Client: What is the starting design, and how does it sit on its target?

Consultant: It is a nanobody against a bacterial Rieske domain-containing protein, and the predictions give it no reliable docking position. Every structure and outcome here is computed, with no binding measurements involved.

Client: These are the sequences, with residues numbered consecutively along each chain rather than by an antibody scheme.

Target: MDYTKVADKNELMPNTMKLVIVGDKEVLLANLGGAYYAIANKCTHLGGSLVKGTLEGGIVTCPKHKAQFDVKTGEALAEAKIGFIKMKVKDEASYEVKIDGDNILIGLP

Starting nanobody: QVQLVESGGGLVQAGGSLRLSCAASGFTFSENNMYWYRQAPGKEREWVAAILYEGGSPRYADSVKGRFTISRDNAKNTVYLQMNSLKPEDTAVYYCNVPIAPRPRKAKKYWGQGTQVTVSA

In silico complex, binder last:
């Protein structure tokens, strides 16, 4: 697993999130009370950028169709609806985060 | 060791109520979100409710909103699920869940053994 520096700790305030790029992948990087987590940024339901949504208590809500994901694990928490059809929302990929001094690094498989 | 122990399940008539408890140990309870899931026979496990460590509004699946209430008591390291207006469709094994991230690793999900809830017509 190769780690890539993506940010400094001072670039990401507690209980906020930001978009980072690792290779060709968009990654949502979140700070939850001083602990750092990374998941894929593309919403698995119908696309959309998770970082443009809202973050509360480690749960990100996609701005498009209210799909919700736990940023610690990438797990989808709510069904998405399109009209009368309930659709199961696929989990987001989650990535290992390493702290080296003030550097935040993300490991990709 | 992380342990989650659910209790309070049972058999109840439709329209009735039950209160589930999940006693937690082996981690800092007050710093972690707590979750309830359920799994009916022949179905995939589904999320039911979440309560956040920082106090924000609890979250509920649409199928239980307005009927179920999640709460926590940080002094007792316990999360609760108050289930009102129960329907046969609520019949399932209910699981307590916590995702915990040991440094520097990905978060790992921990589960209780589950408690059976059966709602008869």
């Amino acid at each position: 697993m190769d780690y890539t520096k993506v940010a400094d700790k001072n670039e990401l305030m507690p209980n906020t999130m930001k978009l980072v790029i690792v290779g060709d992948k968009e990654v949502l990087l979140a700070n939850l009370g001083g602990a750092y987590y990374a998941i894929a940024n593309k919403c698995t339901h119908l696309g959309g950028s998770l970082v443009k949504g809202t973050l509360e208590g480690g749960i990100v809500t996609c701005p498009k169709h209210k799909a919700q994901f736990d940023v610690k694990t990438g797990e989808a928490l709510a069904e998405a609806k399109i009209g009368f059809i309930k659709m199961k929302v696929k989990d987001e990929a989650s990535y290992e985060v390493k702290i080296d001094g003030d550097n935040i690094l993300i490991g990709l498989p | 060791q992380v342990q989650l122990v659910e209790s309070g399940g049972g058999l109840v008539q439709a329209g009735g109520s039950l209160r589930l408890s999940c006693a937690a140990s082996g981690f800092t309870f007050s710093e972690n979100n707590m979750y309830w899931y359920r799994q009916a026979p022949g179905k995939e496990r589904e999320w039911v409710a979440a309560i956040l460590y920082e106090g924000g509004s609890p979250r509920y699946a649409d199928s239980v909103k307005g009927r179920f209430t999640i709460s926590r008591d940080n002094a007792k390291n316990t999360v609760y699920l108050q289930m009102n207006s129960l329907k046969p469709e609520d019949t399932a094994v209910y699981y307590c869940n916590v995702p915990i991230a040991p440094r520097p690793r990905k978060a790992k999900k921990y589960w209780g053994q589950g408690t059976q809830v059966t709602v008869s017509a």

Does the nanobody bind more tightly or more loosely with p.Lys109Ile?

Consultant: More loosely, by prediction. A positive charge in CDR3 gives way to a hydrophobic branch, but neither version docks convincingly, so contacts offer no explanation. The start remains the working design, which changes only when a step beats it.

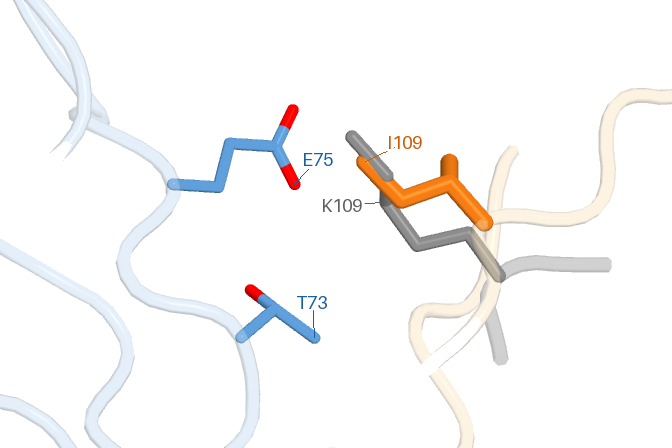
The p.Lys109Ile site with target Thr73 and Glu75; old side chains are gray, new ones orange and target residues blue. In every panel, a dashed line is a polar contact in that particular model; a bond that most other predictions lack is treated as absent in the text.

Client: Does p.Arg105Ile/p.Ala107Val enhance binding?

Consultant: No, it reduces predicted binding. Both mutations make CDR3 greasier, and the pose stays unsettled.

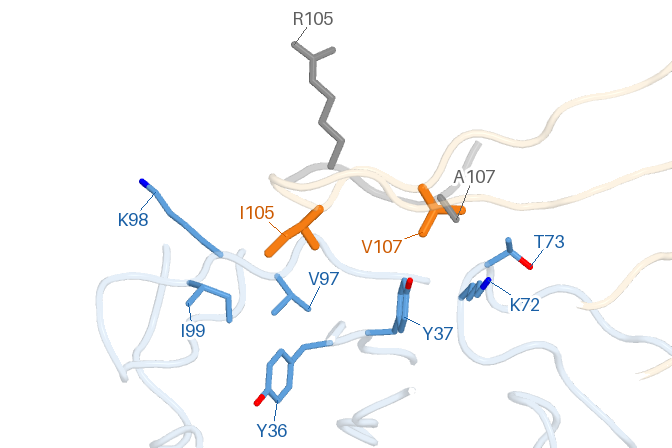
The p.Arg105Ile/p.Ala107Val sites with target Tyr36, Tyr37, Lys72 and Val97.

Client: Does p.Tyr35Phe/p.Arg59Lys make it stickier?

Consultant: No, it is modelled as less sticky. CDR1 loses a hydroxyl, while CDR2 keeps its charge on a group with fewer hydrogen-bond donors. Their effects cannot be separated.

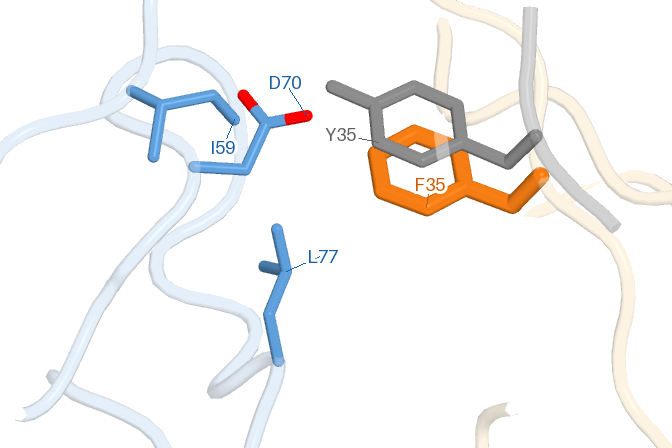
The p.Tyr35Phe site with target Ile59, Asp70 and Leu77.

Client: How is binding affected by p.Arg59Gly?

Consultant: Negatively, in the prediction. Like the previous step, this removes the CDR2 arginine, but there is no dependable pose to show its role.

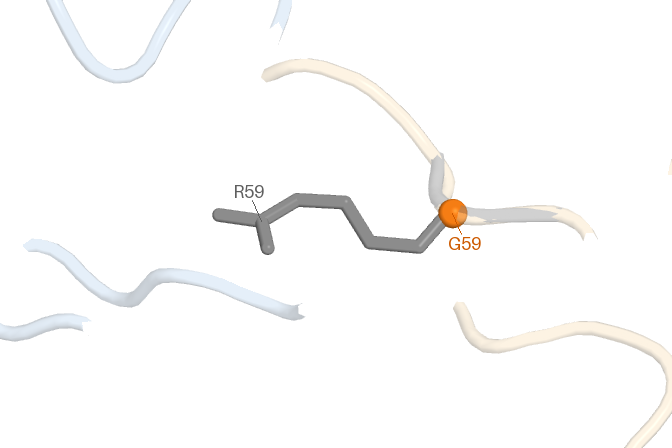
A close-up of p.Arg59Gly.

Client: Is binding tighter or looser with p.Ala50Ile/p.Pro104Val?

Consultant: The expectation is looser. CDR2 gains bulk and CDR3 loses a backbone-constraining ring, without a clear binding site emerging.

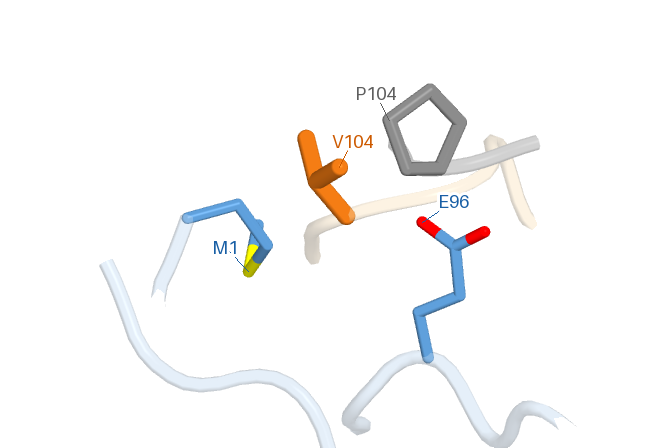
The p.Pro104Val site with target Met1 and Glu96.

Client: Does p.Tyr53Gln improve binding?

Consultant: No, computed binding drops. A flexible amide replaces an aromatic ring in CDR2, and the placement remains too uncertain to say why that hurts.

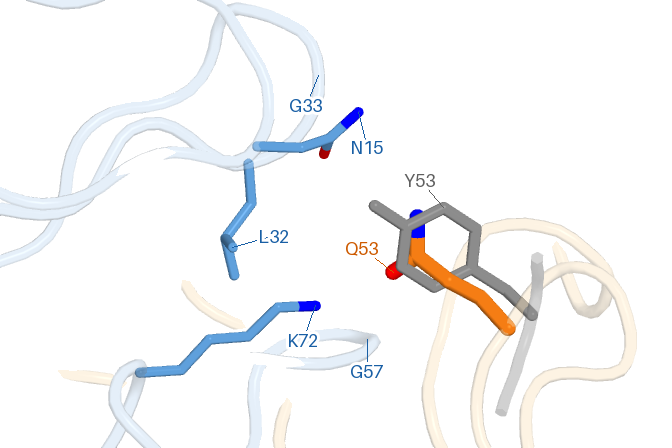
The p.Tyr53Gln site with target Leu32, Gly57 and Lys72.

Client: Is the nanobody stickier with p.Tyr35Leu/p.Arg105Phe?

Consultant: No, it is predicted to be less sticky. Hydrophobic side chains replace hydrogen-bonding ones in CDR1 and CDR3, and docking is still unresolved.

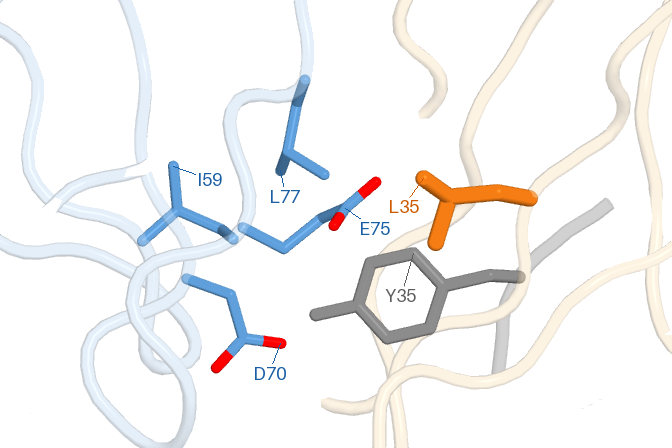
The p.Tyr35Leu site with target Asp70, Glu75 and Leu77.

Client: What does p.Tyr53Phe do to binding?

Consultant: It lowers predicted binding. Keeping this CDR2 ring without its hydroxyl also falls short of tyrosine, though no trustworthy contacts show why.

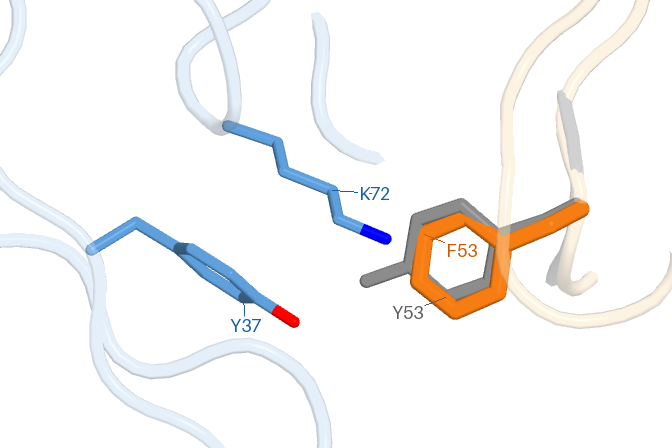
The p.Tyr53Phe site with target Tyr37 and Lys72.

Client: Does p.Lys109Tyr tighten or loosen binding?

Consultant: It is expected to loosen it, again without a firm pose. Both replacements of this CDR3 lysine lose, which suggests its charge may be useful.

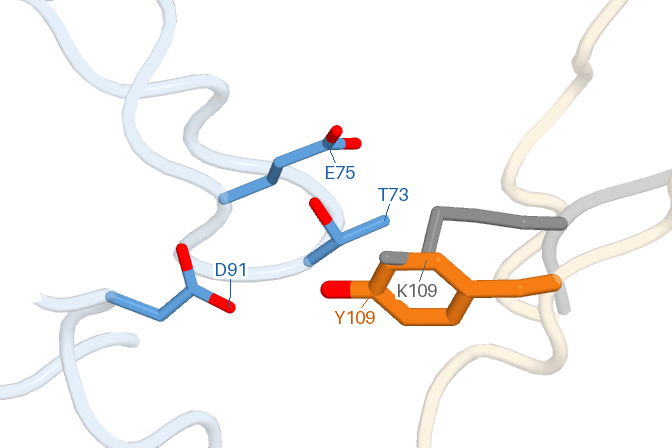
The p.Lys109Tyr site with target Thr73, Glu75 and Asp91.

Client: Is binding enhanced by p.Asn32Gly?

Consultant: No, modelled binding is reduced. CDR1 gives up an amide and gains flexibility, but the uncertain docking leaves the cause open.

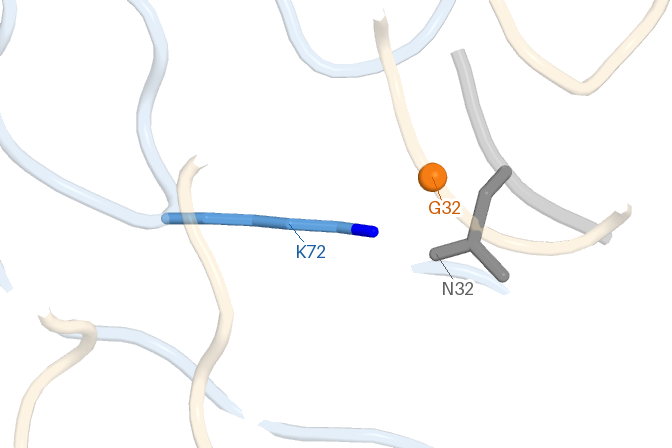
The p.Asn32Gly site with target Lys72.

Client: Does p.Leu52Val/p.Lys106Asn make it stickier?

Consultant: No, less sticky by prediction. The pair shortens a hydrophobic CDR2 side chain and removes a CDR3 charge. The pose is unreliable, and neither mutation can be singled out.

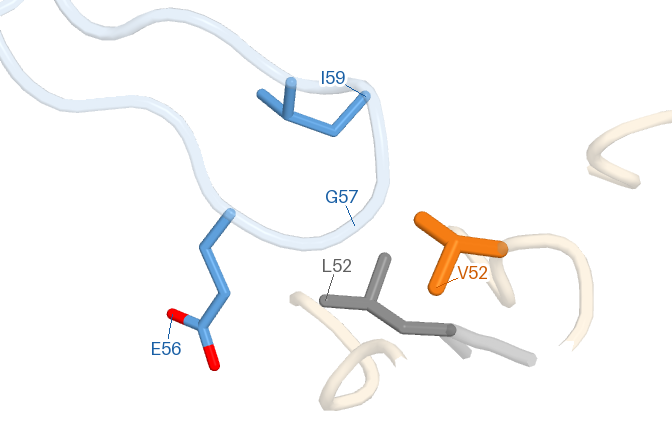
The p.Leu52Val site with target Glu56, Gly57 and Ile59.

Client: How does p.Lys108Glu affect binding?

Consultant: Positively, according to the prediction, and this becomes the working design. The nanobody now has a pose that can be interpreted, yet its Glu108 makes no consistent contact with the target. Reversing a charge in the very basic CDR3 might change how the loop arranges itself, but contacts do not explain the gain.

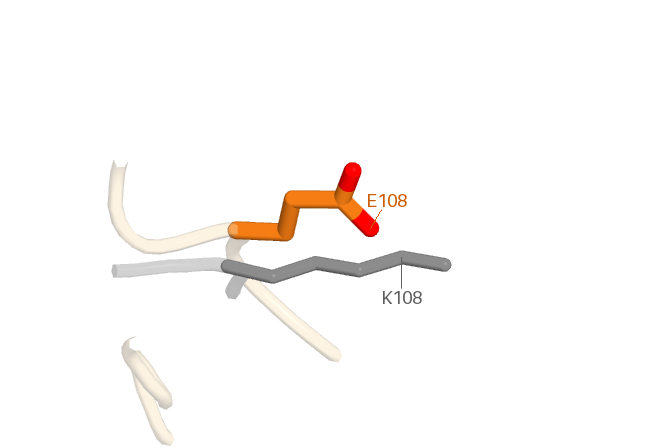
A close-up of p.Lys108Glu.

Client: On that working design, is binding tighter or looser with p.Tyr35Leu?

Consultant: Much looser, as predicted. The nanobody's Tyr35 in CDR1 hydrogen-bonds to target Asp70 and rests against target Leu77. Leucine is hydrophobic but has neither the ring nor the hydroxyl, and the defined pose disappears.

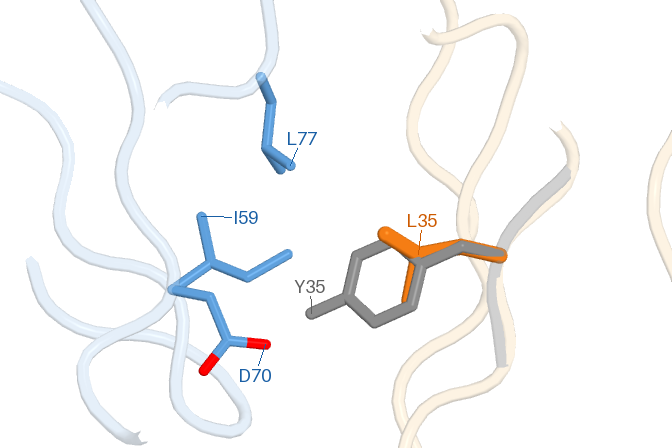
The p.Tyr35Leu site with target Ile59, Asp70 and Leu77.

Client: Does p.Tyr35Phe enhance binding?

Consultant: No, predicted binding falls sharply, and the pose is lost again. Phenylalanine retains a ring that could meet target Leu77 but cannot donate a hydrogen bond to target Asp70. Together with the leucine result, this points to the hydroxyl as an anchor.

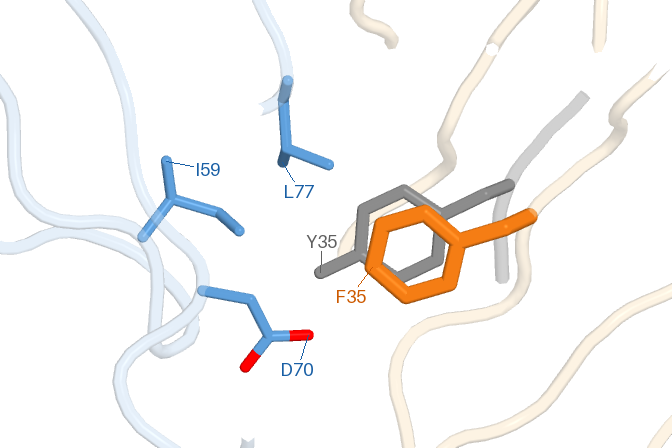
The p.Tyr35Phe site with target Ile59, Asp70 and Leu77.

Client: Does p.Ile100Val make it stickier?

Consultant: No, it is computed to be less sticky. Neither side chain at this CDR3 position touches the target consistently. The extra carbon of isoleucine may support the loop's shape, but that is only an inference.

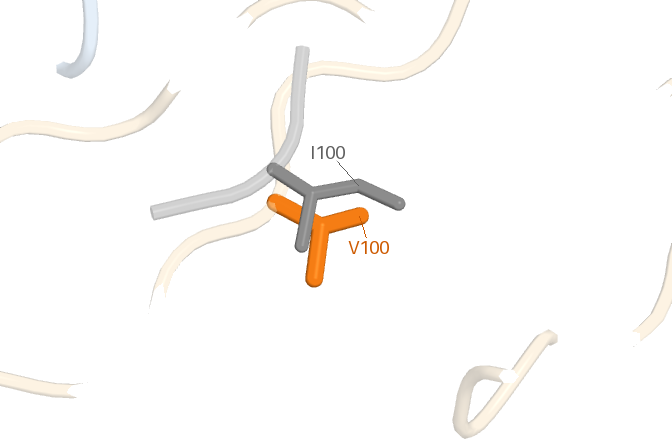
A close-up of p.Ile100Val.

Client: How is binding affected by p.Arg103Thr?

Consultant: Very negatively, in the prediction. The nanobody's Arg103 in CDR3 lies against target Ala35, and with the short, branched threonine there is no longer a credible pose. The cause could be the lost contact or a change in the loop's preferred shape.

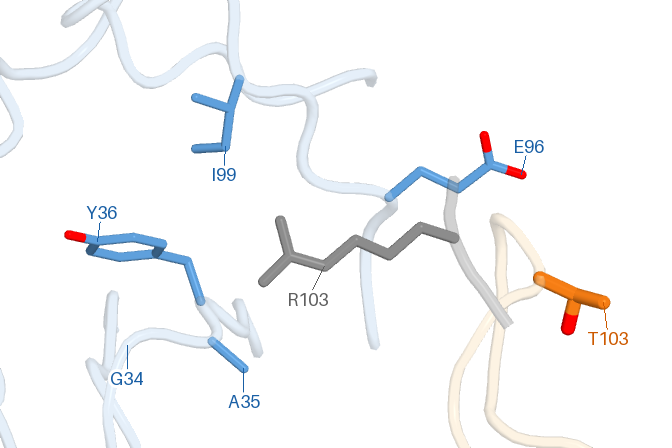
The p.Arg103Thr site with target Gly34, Ala35 and Tyr36.

Client: Does p.Arg103Asp/p.Pro104Gly bind more tightly or more loosely?

Consultant: More tightly, by prediction, so both mutations enter the working design. The nanobody's Asp103 has no steady partner, so the arginine's contact with target Ala35 is dispensable in this setting. Its Pro104 only grazes target Tyr3, Glu96 and Val97, and Gly104 grazes just the valine.

The gains appear next door, where the nanobody's Arg105 now hydrogen-bonds to target Tyr3 and pairs backbone to backbone with target Val97. In CDR2, Ser57 loses a backbone hydrogen bond to target Glu56, and Arg59 stops packing against target Ile59. A more flexible, less positive CDR3 may settle better, but neither mutation earns the credit alone.

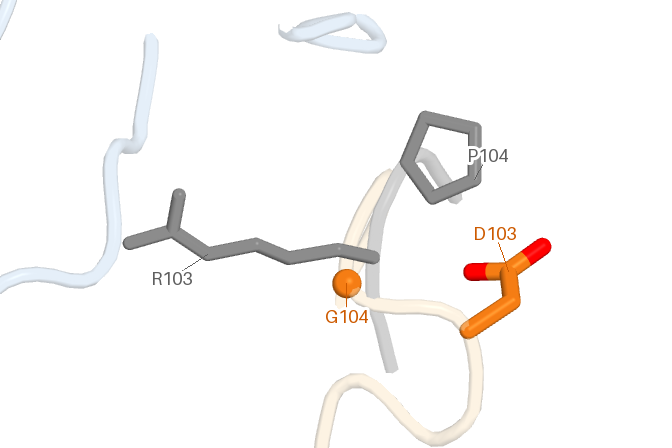
A close-up of p.Arg103Asp/p.Pro104Gly.

Client: Does p.Arg105Gly enhance binding?

Consultant: Yes, predicted binding improves greatly, and the mutation joins the working design. Despite its bonds to target Tyr3 and Val97, the nanobody's Arg105 holds a positive charge close to target Lys98. Gly105 gives up those bonds, removes that repulsion and makes a backbone-to-backbone hydrogen bond with target Tyr36.

Nearby, the nanobody's Ala101 backbone gains a hydrogen bond to target Tyr37, and its Ala107 pairs with the backbone of target Lys72. Framework Glu46 gains packing against target Ala80, while the nanobody's Lys109 loses packing against target Glu75. Glycine probably lets CDR3 lie close enough to bind through its main chain.

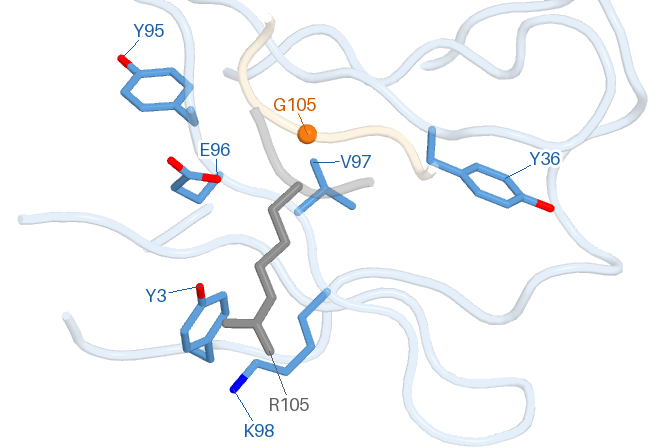
The p.Arg105Gly site with target Tyr3, Tyr36, Val97 and Lys98.

Client: Is it stickier with p.Pro99Ala/p.Ile100Val?

Consultant: No, it is predicted to be far less sticky. In CDR3, Pro99 rests on target Thr73, whereas Ala99 makes a backbone hydrogen bond to target Lys72. Position 100 still has no stable contact. The nanobody's Lys106 gains a hydrogen bond to target Ser94, and its Lys109 packs against target Glu75 again.

However, framework Glu46 loses both its packing and its hydrogen bond with target Ala80, and framework Ala61 leaves target Glu79. Loosening the base of CDR3 may shift the whole nanobody. Since p.Ile100Val also loses alone in an earlier step, the proline change cannot take all the blame.

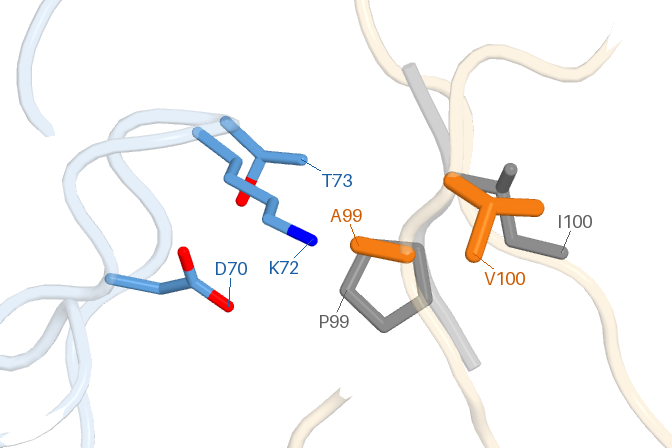
The p.Pro99Ala/p.Ile100Val sites with target Asp70, Lys72 and Thr73.

Client: Which design is best overall?

Consultant: The one carrying p.Arg103Asp/p.Pro104Gly/p.Arg105Gly/p.Lys108Glu. It is predicted to bind far better than the start, with moderate confidence in its interface.

Final nanobody: QVQLVESGGGLVQAGGSLRLSCAASGFTFSENNMYWYRQAPGKEREWVAAILYEGGSPRYADSVKGRFTISRDNAKNTVYLQMNSLKPEDTAVYYCNVPIAPDGGKAEKYWGQGTQVTVSA

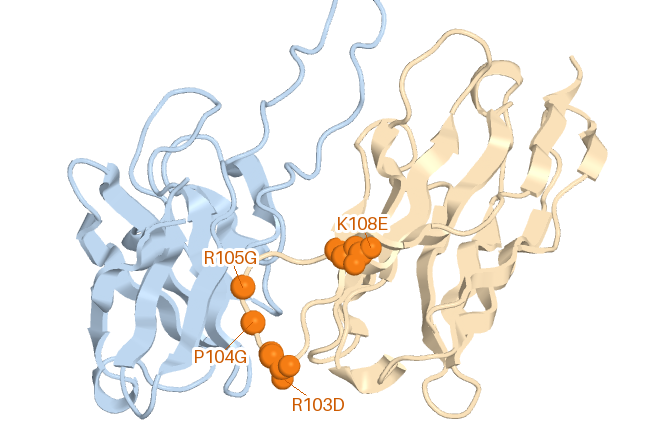
The final complex, with the target pale blue, the nanobody pale orange and side chains that differ from the start as orange spheres.

Client: What does this target want from a binder?

Consultant: The predictions most clearly favor tyrosine at nanobody position 35, bonding to target Asp70 and covering target Leu77. They also favor glycine at 105, in a less positive CDR3 whose backbone bonds to target Tyr36, Tyr37 and Lys72.

The final model suggests the other needs. In CDR2, hydrophobic Leu52 and aromatic Tyr53 cover the area around target Gly57, and in CDR1, the Asn32 amide bonds to target Lys72. The nanobody's basic Arg59 and Lys109 form salt bridges with target Glu56 and Glu75. The framework contributes too, though it goes untested: acidic Glu44 and Asp62 pair with target Lys88 and Lys86, Tyr37 bonds to target Glu75, and Trp47 lies on target Leu77 and Ala78.

The predictions favor keeping the nanobody's Pro99 and Ile100 together. They argue against losing its Tyr35 hydroxyl, placing a positive charge beside target Lys98, or trading charged CDR3 residues for hydrophobic ones.